The target is a eukaryotic thioredoxin.

Target sequence: MWQRITITMGGSVVYIKSEEQFNEIIGAGKPVVIDFTATWCGPCQRIAPFFEELSTKYPSVTFVKVDVDEMDTISGNCGVRCMPTFLVYKDGKAQADGRLEGASPDALEELVKKFA

Starting minibinder sequence: DVEEAFEDFKRARRKLILAQSYLREVEKEIQSGGSSRRYLAELRRAKAQVAKLEAKLRKAMRRLREAIEQEKRRRQ

Every structure and outcome described here comes from computation, and none from measurement.

The first design combines Glu29Arg, Tyr39Asn and Gln49Asn in the binder. Glu29, on helix 1, rests against target Pro43 and forms a salt bridge with Arg46. On helix 2, Tyr39 grazes that arginine and Gln49 lies against target Trp40. For this variant, predicted affinity declines sharply, and no reliable binding arrangement emerges. Reversing the charge beside Arg46 may contribute, but the replacements cannot be judged separately.

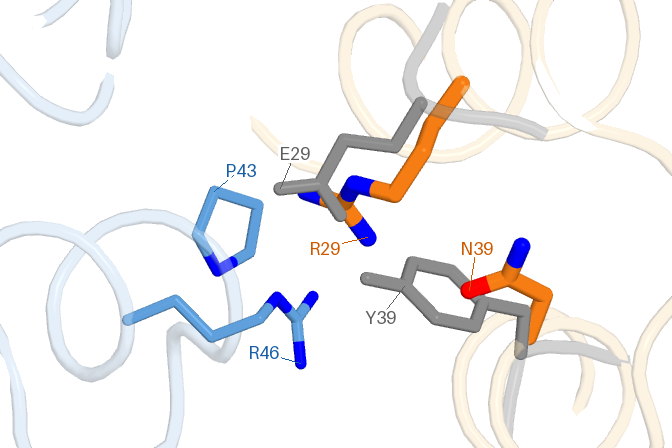
Glu29Arg and Tyr39Asn, overlaid on the earlier pose near target Pro43 and Arg46, with old side chains gray, new ones orange and target residues blue. In every panel, a dashed line is a polar contact in that particular model; some don't hold up in repeat predictions, and the text doesn't count them.

The next design carries Leu18Ile, Tyr39His and Gln49Ala. Besides Tyr39 and Gln49, it alters a helix 1 leucine nestled among target Val68, Val80, Arg81, Cys82 and Met83. Predicted affinity is greatly reduced, and the binder finds no dependable placement. Isoleucine branches closer to the backbone than leucine and may fit this largely nonpolar patch poorly.

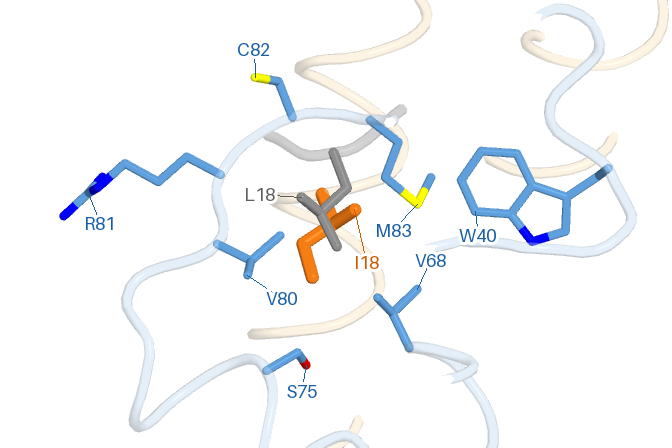
Leu18Ile beside target Val68, Val80, Arg81, Cys82 and Met83.

Leu18Ile is then paired with Glu29Ala and Gln49Asn, changing the residues that meet the target's Met83 patch, Arg46 and Trp40, respectively. The modelled binder ends up binding far worse, again without a settled position. Two setbacks now share Ile18, which casts suspicion on it, though both also shorten residue 49.

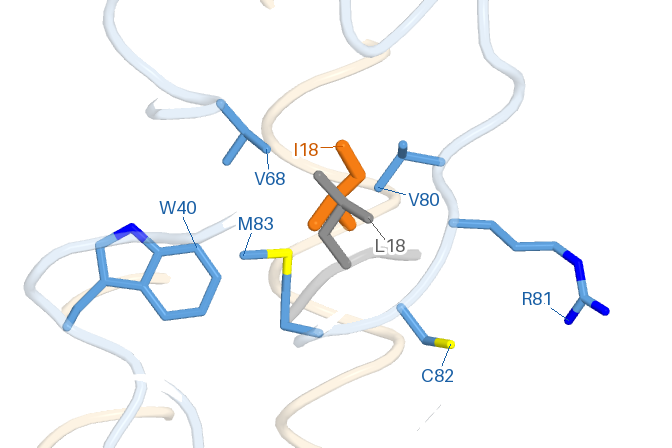
Leu18Ile with target Val68, Val80 and Met83 around it.

Arg11Tyr, Tyr22Gln and Tyr39Ala follow. Binder Arg11 touches target Asp72, and Tyr39 brushes Arg46. Tyr22, on helix 1, lies across target Trp40, Cys41 and Pro43 and hydrogen bonds to the Trp40 backbone. The combination appears to impair predicted binding severely, and the complex cannot be modelled with confidence. Losing the Tyr22 ring is a plausible cause, since glutamine offers no comparable flat surface.

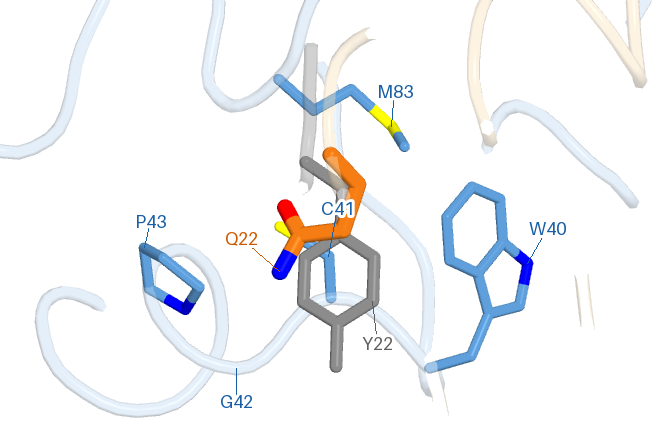
Tyr22Gln near target Trp40, Cys41 and Pro43.

Another design joins Ser21Leu to Gln49Asn. Ser21, on helix 1, touches target Cys82 and hydrogen bonds to the Met83 backbone, while Gln49 meets Trp40. The pair leaves the binder's predicted hold much looser than that of the parent sequence, the best design so far. Leucine cannot make serine's side-chain hydrogen bond, but with no trustworthy structure the cause remains open.

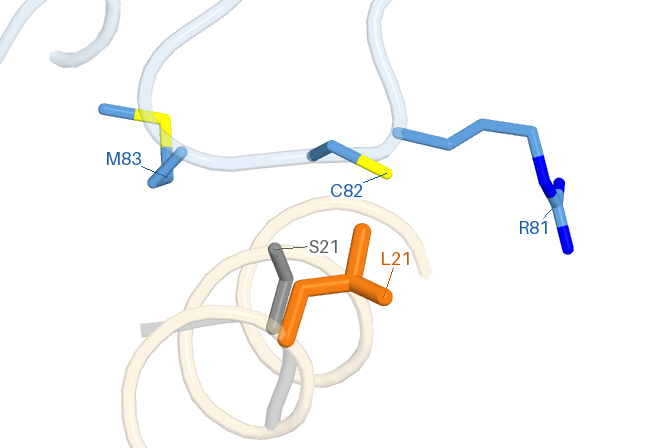
Ser21Leu, overlaid on the earlier pose beside target Arg81, Cys82 and Met83.

Ser21Leu is next combined with Glu42Asp. Binder Glu42, on helix 2, hydrogen bonds to the target's Gly42 backbone and forms a salt bridge with Arg46. The prediction is enhanced binding, and this design becomes the parent sequence. Leu21 settles against target Arg81, whose long stem can accommodate a nonpolar neighbor, and Asp42 keeps the salt bridge. Binder Lys15 gains contacts with Asp69 and Asp72, while Tyr22 loses its bond to the Trp40 backbone. A small shift of the whole interface may explain the gain, and losing the serine is evidently tolerable.

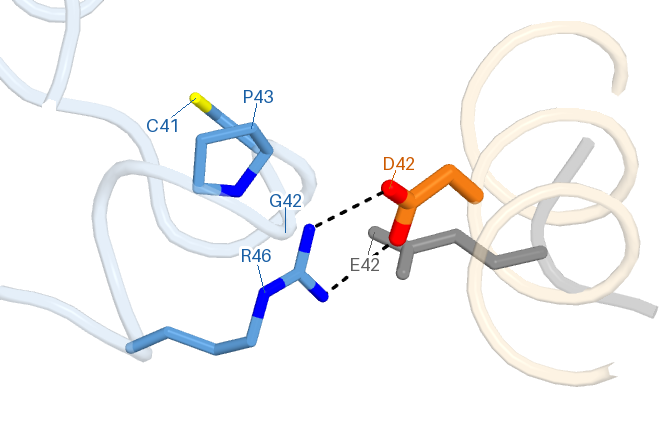
Glu42Asp near target Gly42, Pro43 and Arg46.

Arg11Glu, Arg14Glu and Lys15Ser alter neighboring positions on helix 1. All three original residues form salt bridges with target Asp72, and Lys15 also bonds to the Asp69 backbone. For this variant, computed affinity falls steeply and no credible complex forms. A positive cluster has turned negative opposite an acidic surface, so repulsion is the likely reason.

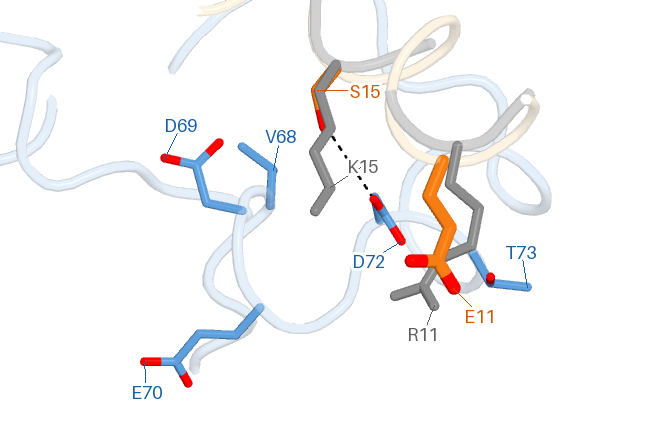
Lys15Ser and Arg11Glu facing target Asp69, Glu70 and Asp72.

Leu21Ile and Asp42Glu change the binder residues that lean on target Arg81 and pair with Arg46. Affinity after these replacements is predicted to be much reduced. Glu42 retains the salt bridge and touches target Gly42, but Ile21 hardly reaches Arg81, and binder Tyr22 loses contact with Met83. Poorer packing along helix 1 may be responsible, although the longer acid could also displace the binder.

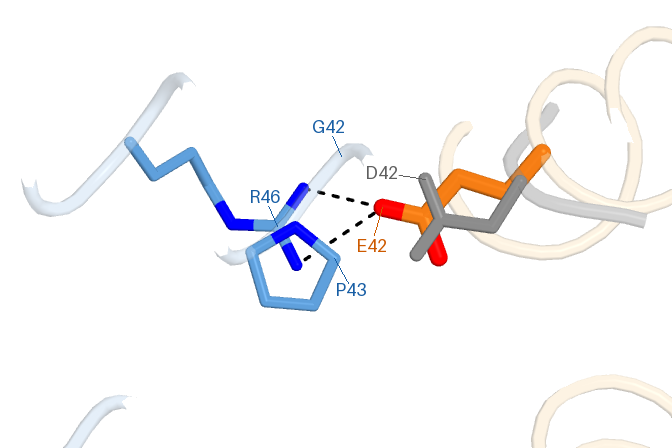
Asp42Glu beside target Gly42, Pro43 and Arg46.

Arg38Thr and Gln49Asn both lie on helix 2. Arg38 touches target Arg46 despite their like charges, and Gln49 now hydrogen bonds to Asp69 as well as meeting Trp40. The binder is expected to bind about as well as before, so the parent sequence stays. Thr38 still touches Arg46, and Asn49 keeps Trp40 but loses Asp69. Binder Arg45 gains contact with Trp40 as Ala19 loses it, and Lys15 gives up its salt bridge. Relief of repulsion may offset these losses.

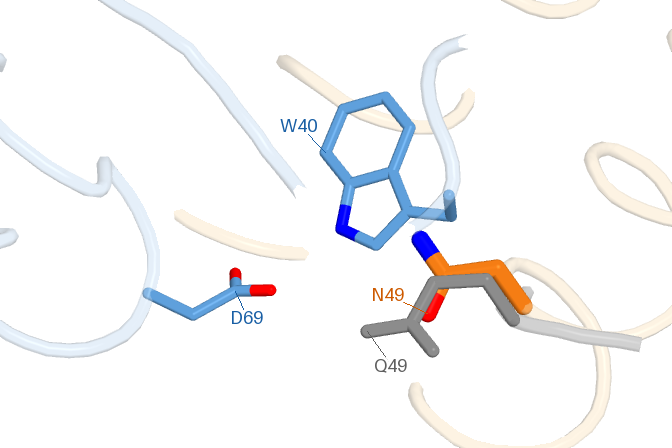
Gln49Asn near target Trp40 and Asp69.

Arg38Glu and Gln49Glu place acids at the same two positions, facing target Arg46 and the Trp40 and Asp69 pair. In the model, they appear to impair binding. Glu38 gains a salt bridge with Arg46 and Glu49 a hydrogen bond to Trp40, but Glu49 also sits close to the negative Asp69, and Tyr22 loses Met83. These costs probably outweigh the new bonds, so an added salt bridge is no guarantee of progress.

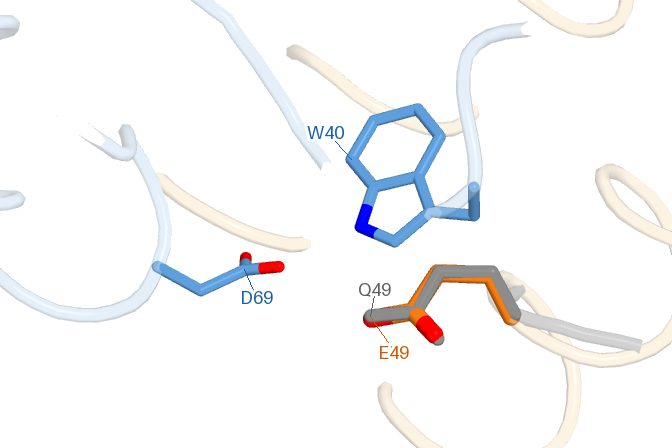
Gln49Glu beside target Trp40 and Asp69.

The following design carries Leu18Phe, Ala19Thr and Gln49Ile. Leu18 sits against target Val68, Arg81 and Met83, Ala19 and Gln49 touch Trp40, and Gln49 also bonds to Asp69. The replacements leave the predicted hold far looser, with no reliable placement. Phenylalanine may crowd the leucine's niche, and the two branched residues may crowd the tryptophan. As with Ile18, nonpolar character alone does not seem to suffice.

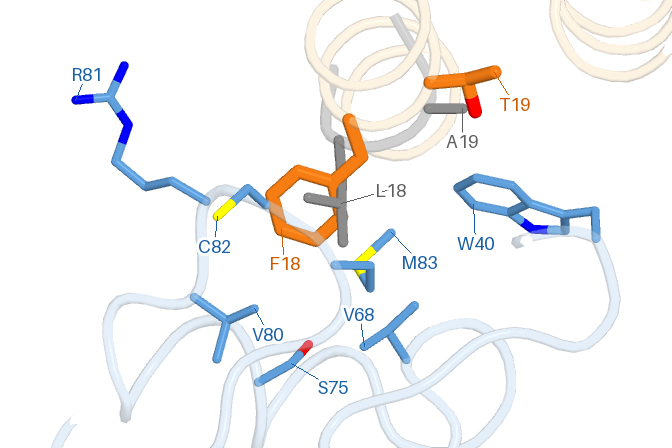
Leu18Phe and Ala19Thr near target Trp40, Val68, Arg81 and Met83.

Arg38Thr and Gln49Asn return with Arg45Met. Arg45, on helix 2, lies near the like charge of target Arg46, as does Arg38, while Gln49 meets Trp40 and Asp69. The prediction is essentially no change in binding, and the parent sequence is kept. Met45 lies against Trp40, with Thr38 and Asn49 placed as before. Since the outcome is the same without Arg45Met, position 45 seems not to need its charge here.

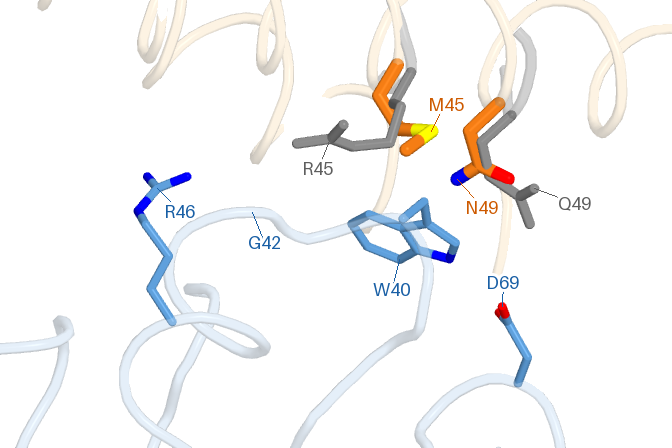
Gln49Asn and Arg45Met near target Trp40, Arg46 and Asp69.

Lys15Arg, Glu25Gln and Gln49Asn come next. Lys15 engages target Asp69 and Asp72, Glu25 on helix 1 has no steady partner, and Gln49 meets Trp40 and Asp69. For this variant, predicted affinity improves, and all three replacements enter the parent sequence. Arg15 forms a salt bridge with Asp69, Gln25 hydrogen bonds to the Met83 backbone, and Asn49 shares Trp40 with Arg45. Glutamine's amide can donate a hydrogen bond where charged glutamate cannot, which may help, though the credit cannot be divided. Asn49, present in several earlier setbacks, is acceptable in this setting.

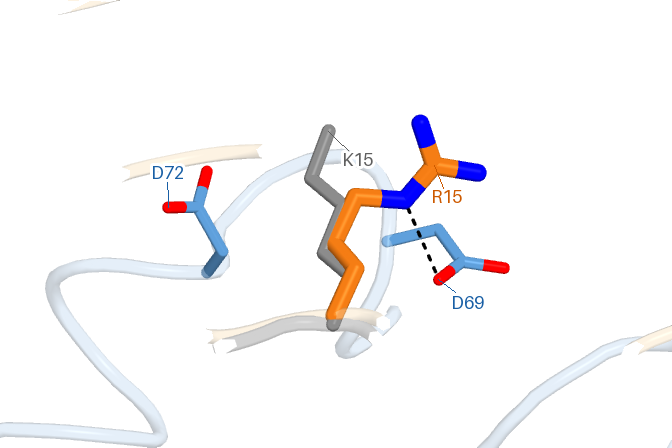
Lys15Arg facing target Asp69 and Asp72.

Arg11Thr, Arg38Gln and Asp42Ile replace the binder residues that pair with target Asp72, touch Arg46 and form a salt bridge with Arg46, respectively. Computed affinity is sharply reduced, and the binder's position becomes uncertain. Threonine was already tolerated at 38, so the lost salt bridges are likelier causes, particularly as Ile42 offers Arg46 no polar partner.

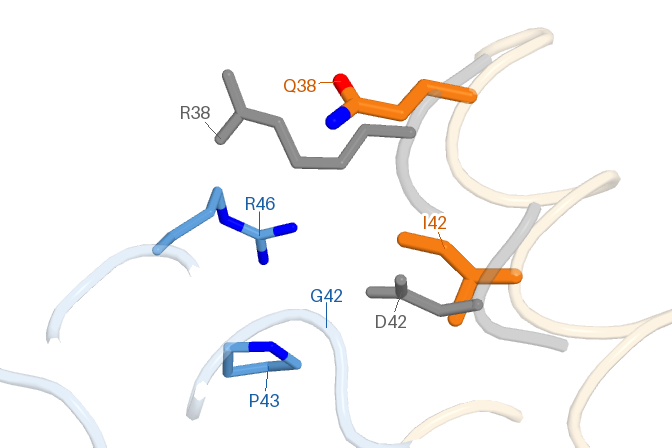
Asp42Ile and Arg38Gln near target Gly42, Pro43 and Arg46.

Arg14Met and Leu21Met both fall on helix 1. Arg14 forms a salt bridge with target Asp72 and a hydrogen bond with Thr73, and Leu21 rests on Arg81. The modelled binder ends up binding far worse. Met21 preserves the Arg81 contact, whereas Met14 touches Gly76 in place of both polar partners, and binder Arg45 leaves Trp40. The missing charge at 14 is the most apparent explanation, though it is not tested alone.

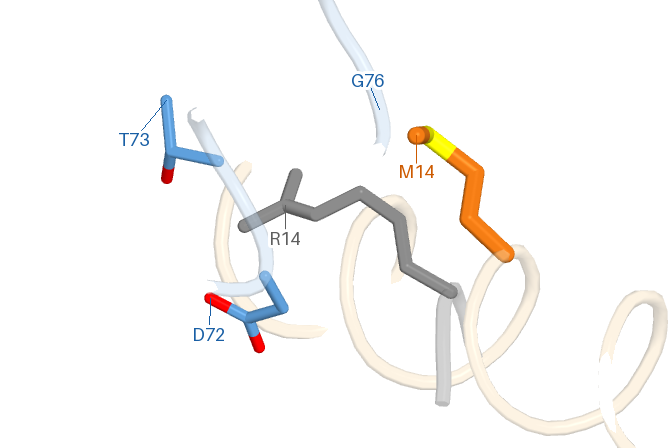
Arg14Met beside target Asp72, Thr73 and Gly76.

Arg11Phe, Tyr22Trp and Arg45Ile make up the next design. Arg11 pairs with target Asp72, and Arg45 lies on Trp40. Tyr22 spans Trp40, Cys41, Pro43 and Met83 and now hydrogen bonds to the Gly42 backbone. The set appears to impair predicted binding badly, leaving no convincing complex. Tryptophan is larger than tyrosine and lacks its hydroxyl, so it may fit poorly, and Phe11 cannot hydrogen bond to Asp72.

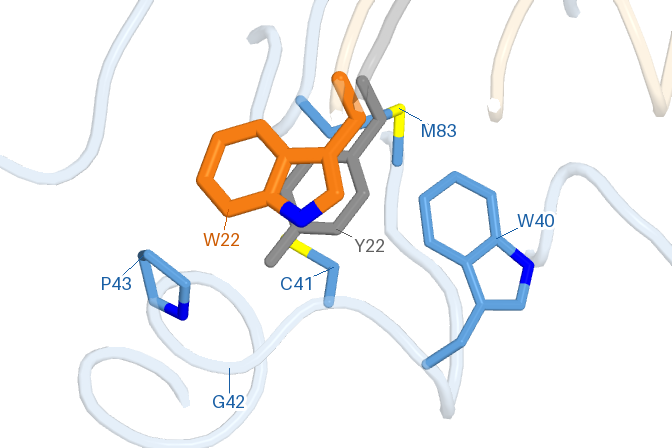
Tyr22Trp near target Trp40, Cys41, Gly42, Pro43 and Met83.

Arg11Ser is combined with Glu29Arg and Leu53Lys. Arg11 forms its salt bridge with target Asp72, while neither Glu29 nor Leu53, on helix 2, has a steady contact in this parent sequence. The replacements leave the predicted hold tighter, and all are carried forward. Ser11 hydrogen bonds to Asp72, Lys53 forms a salt bridge with Asp69, and Arg15 moves its own bridge to Asp72 while bonding to the Asp69 backbone. Giving each acid a well-placed partner probably helps. Arg29 makes no steady contact, so its charge reversal no longer costs the salt bridge present at the start.

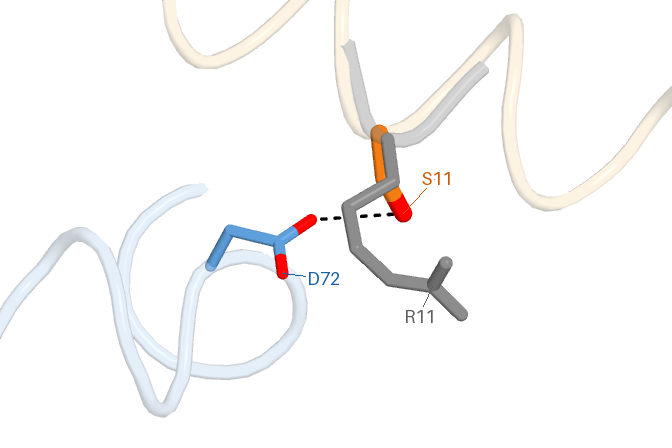
Arg11Ser beside target Asp72.

Arg15Val, Leu21Phe and Arg45Glu follow. Arg15 engages target Asp69 and Asp72, Leu21 lies on Arg81, and Arg45 touches Trp40 and bonds to the Thr39 backbone. The prediction is little change in binding, and the parent sequence stays. Val15 still touches Asp72, Phe21 meets Arg81 and Glu45 meets Trp40, while binder Arg29 nears the like charge of Arg46. The contacts do not explain why losing the polar bonds costs so little.

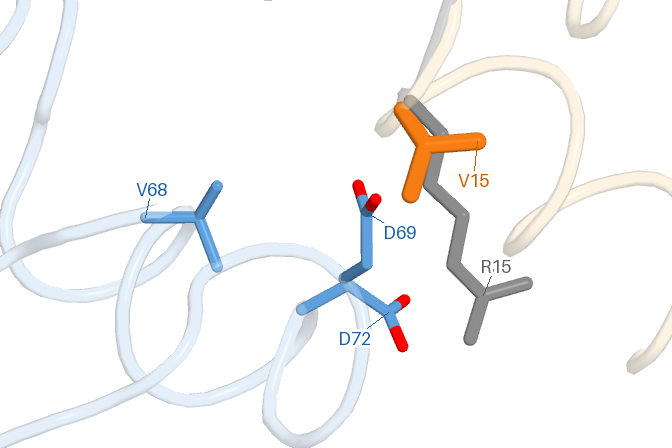
Arg15Val near target Val68, Asp69 and Asp72.

Ile17Thr is paired with Arg38Thr. Ile17, on helix 1, has no steady contact, and Arg38 lies against target Arg46. For this variant, predicted affinity holds steady, and neither replacement is kept. Thr17 also lacks a steady partner, and Thr38 maintains the Arg46 contact. Once again, removing this like charge brings no clear benefit.

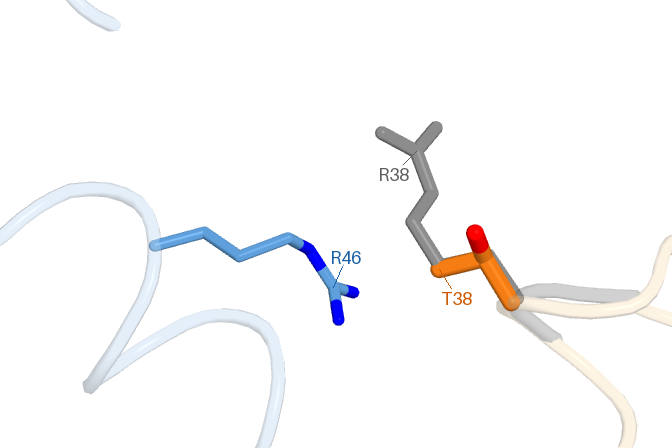
Arg38Thr beside target Arg46.

The best design overall carries Arg11Ser, Lys15Arg, Ser21Leu, Glu25Gln, Glu29Arg, Glu42Asp, Gln49Asn and Leu53Lys. It is predicted to bind far better than the starting design, through a confidently modelled interface.

Final sequence: DVEEAFEDFKSARRRLILAQLYLRQVEKRIQSGGSSRRYLADLRRAKANVAKKEAKLRKAMRRLREAIEQEKRRRQ

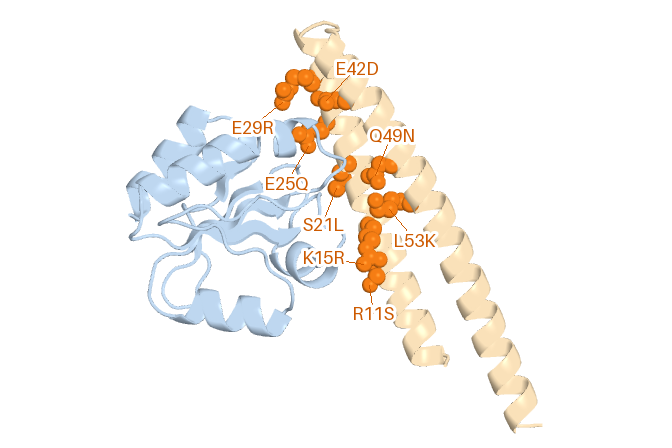
The final complex, with the target pale blue, the binder pale orange and the side chains that differ from the start shown as orange spheres.

The predictions favor a binder with a closely fitted nonpolar center and suitable charges on either side, although each position is judged from combined replacements. At the center, they favor binder Leu18 against target Val68, Val80, Arg81 and Met83, and Tyr22 across Trp40, Cys41 and Pro43. Every design that alters either residue fares much worse. Leucine at 21 suits the target's Arg81, with phenylalanine apparently tolerated, and glutamine at 25 can bond to the Met83 backbone.

Facing target Asp69 and Asp72, the predictions favor positive or hydrogen-bonding side chains: Arg14 above all, with Ser11, Arg15 and Lys53, though the charge at 15 can be spared in one setting. Target Arg46 is best met by aspartate at binder position 42. Asn49 and residue 45 cover Trp40, and positions 38 and 45 accept varied side chains. The modelled outcomes argue against acids facing Asp69 or Asp72, against nonpolar residues at 14 or 42, and against reshaping the side chains at 18 and 22.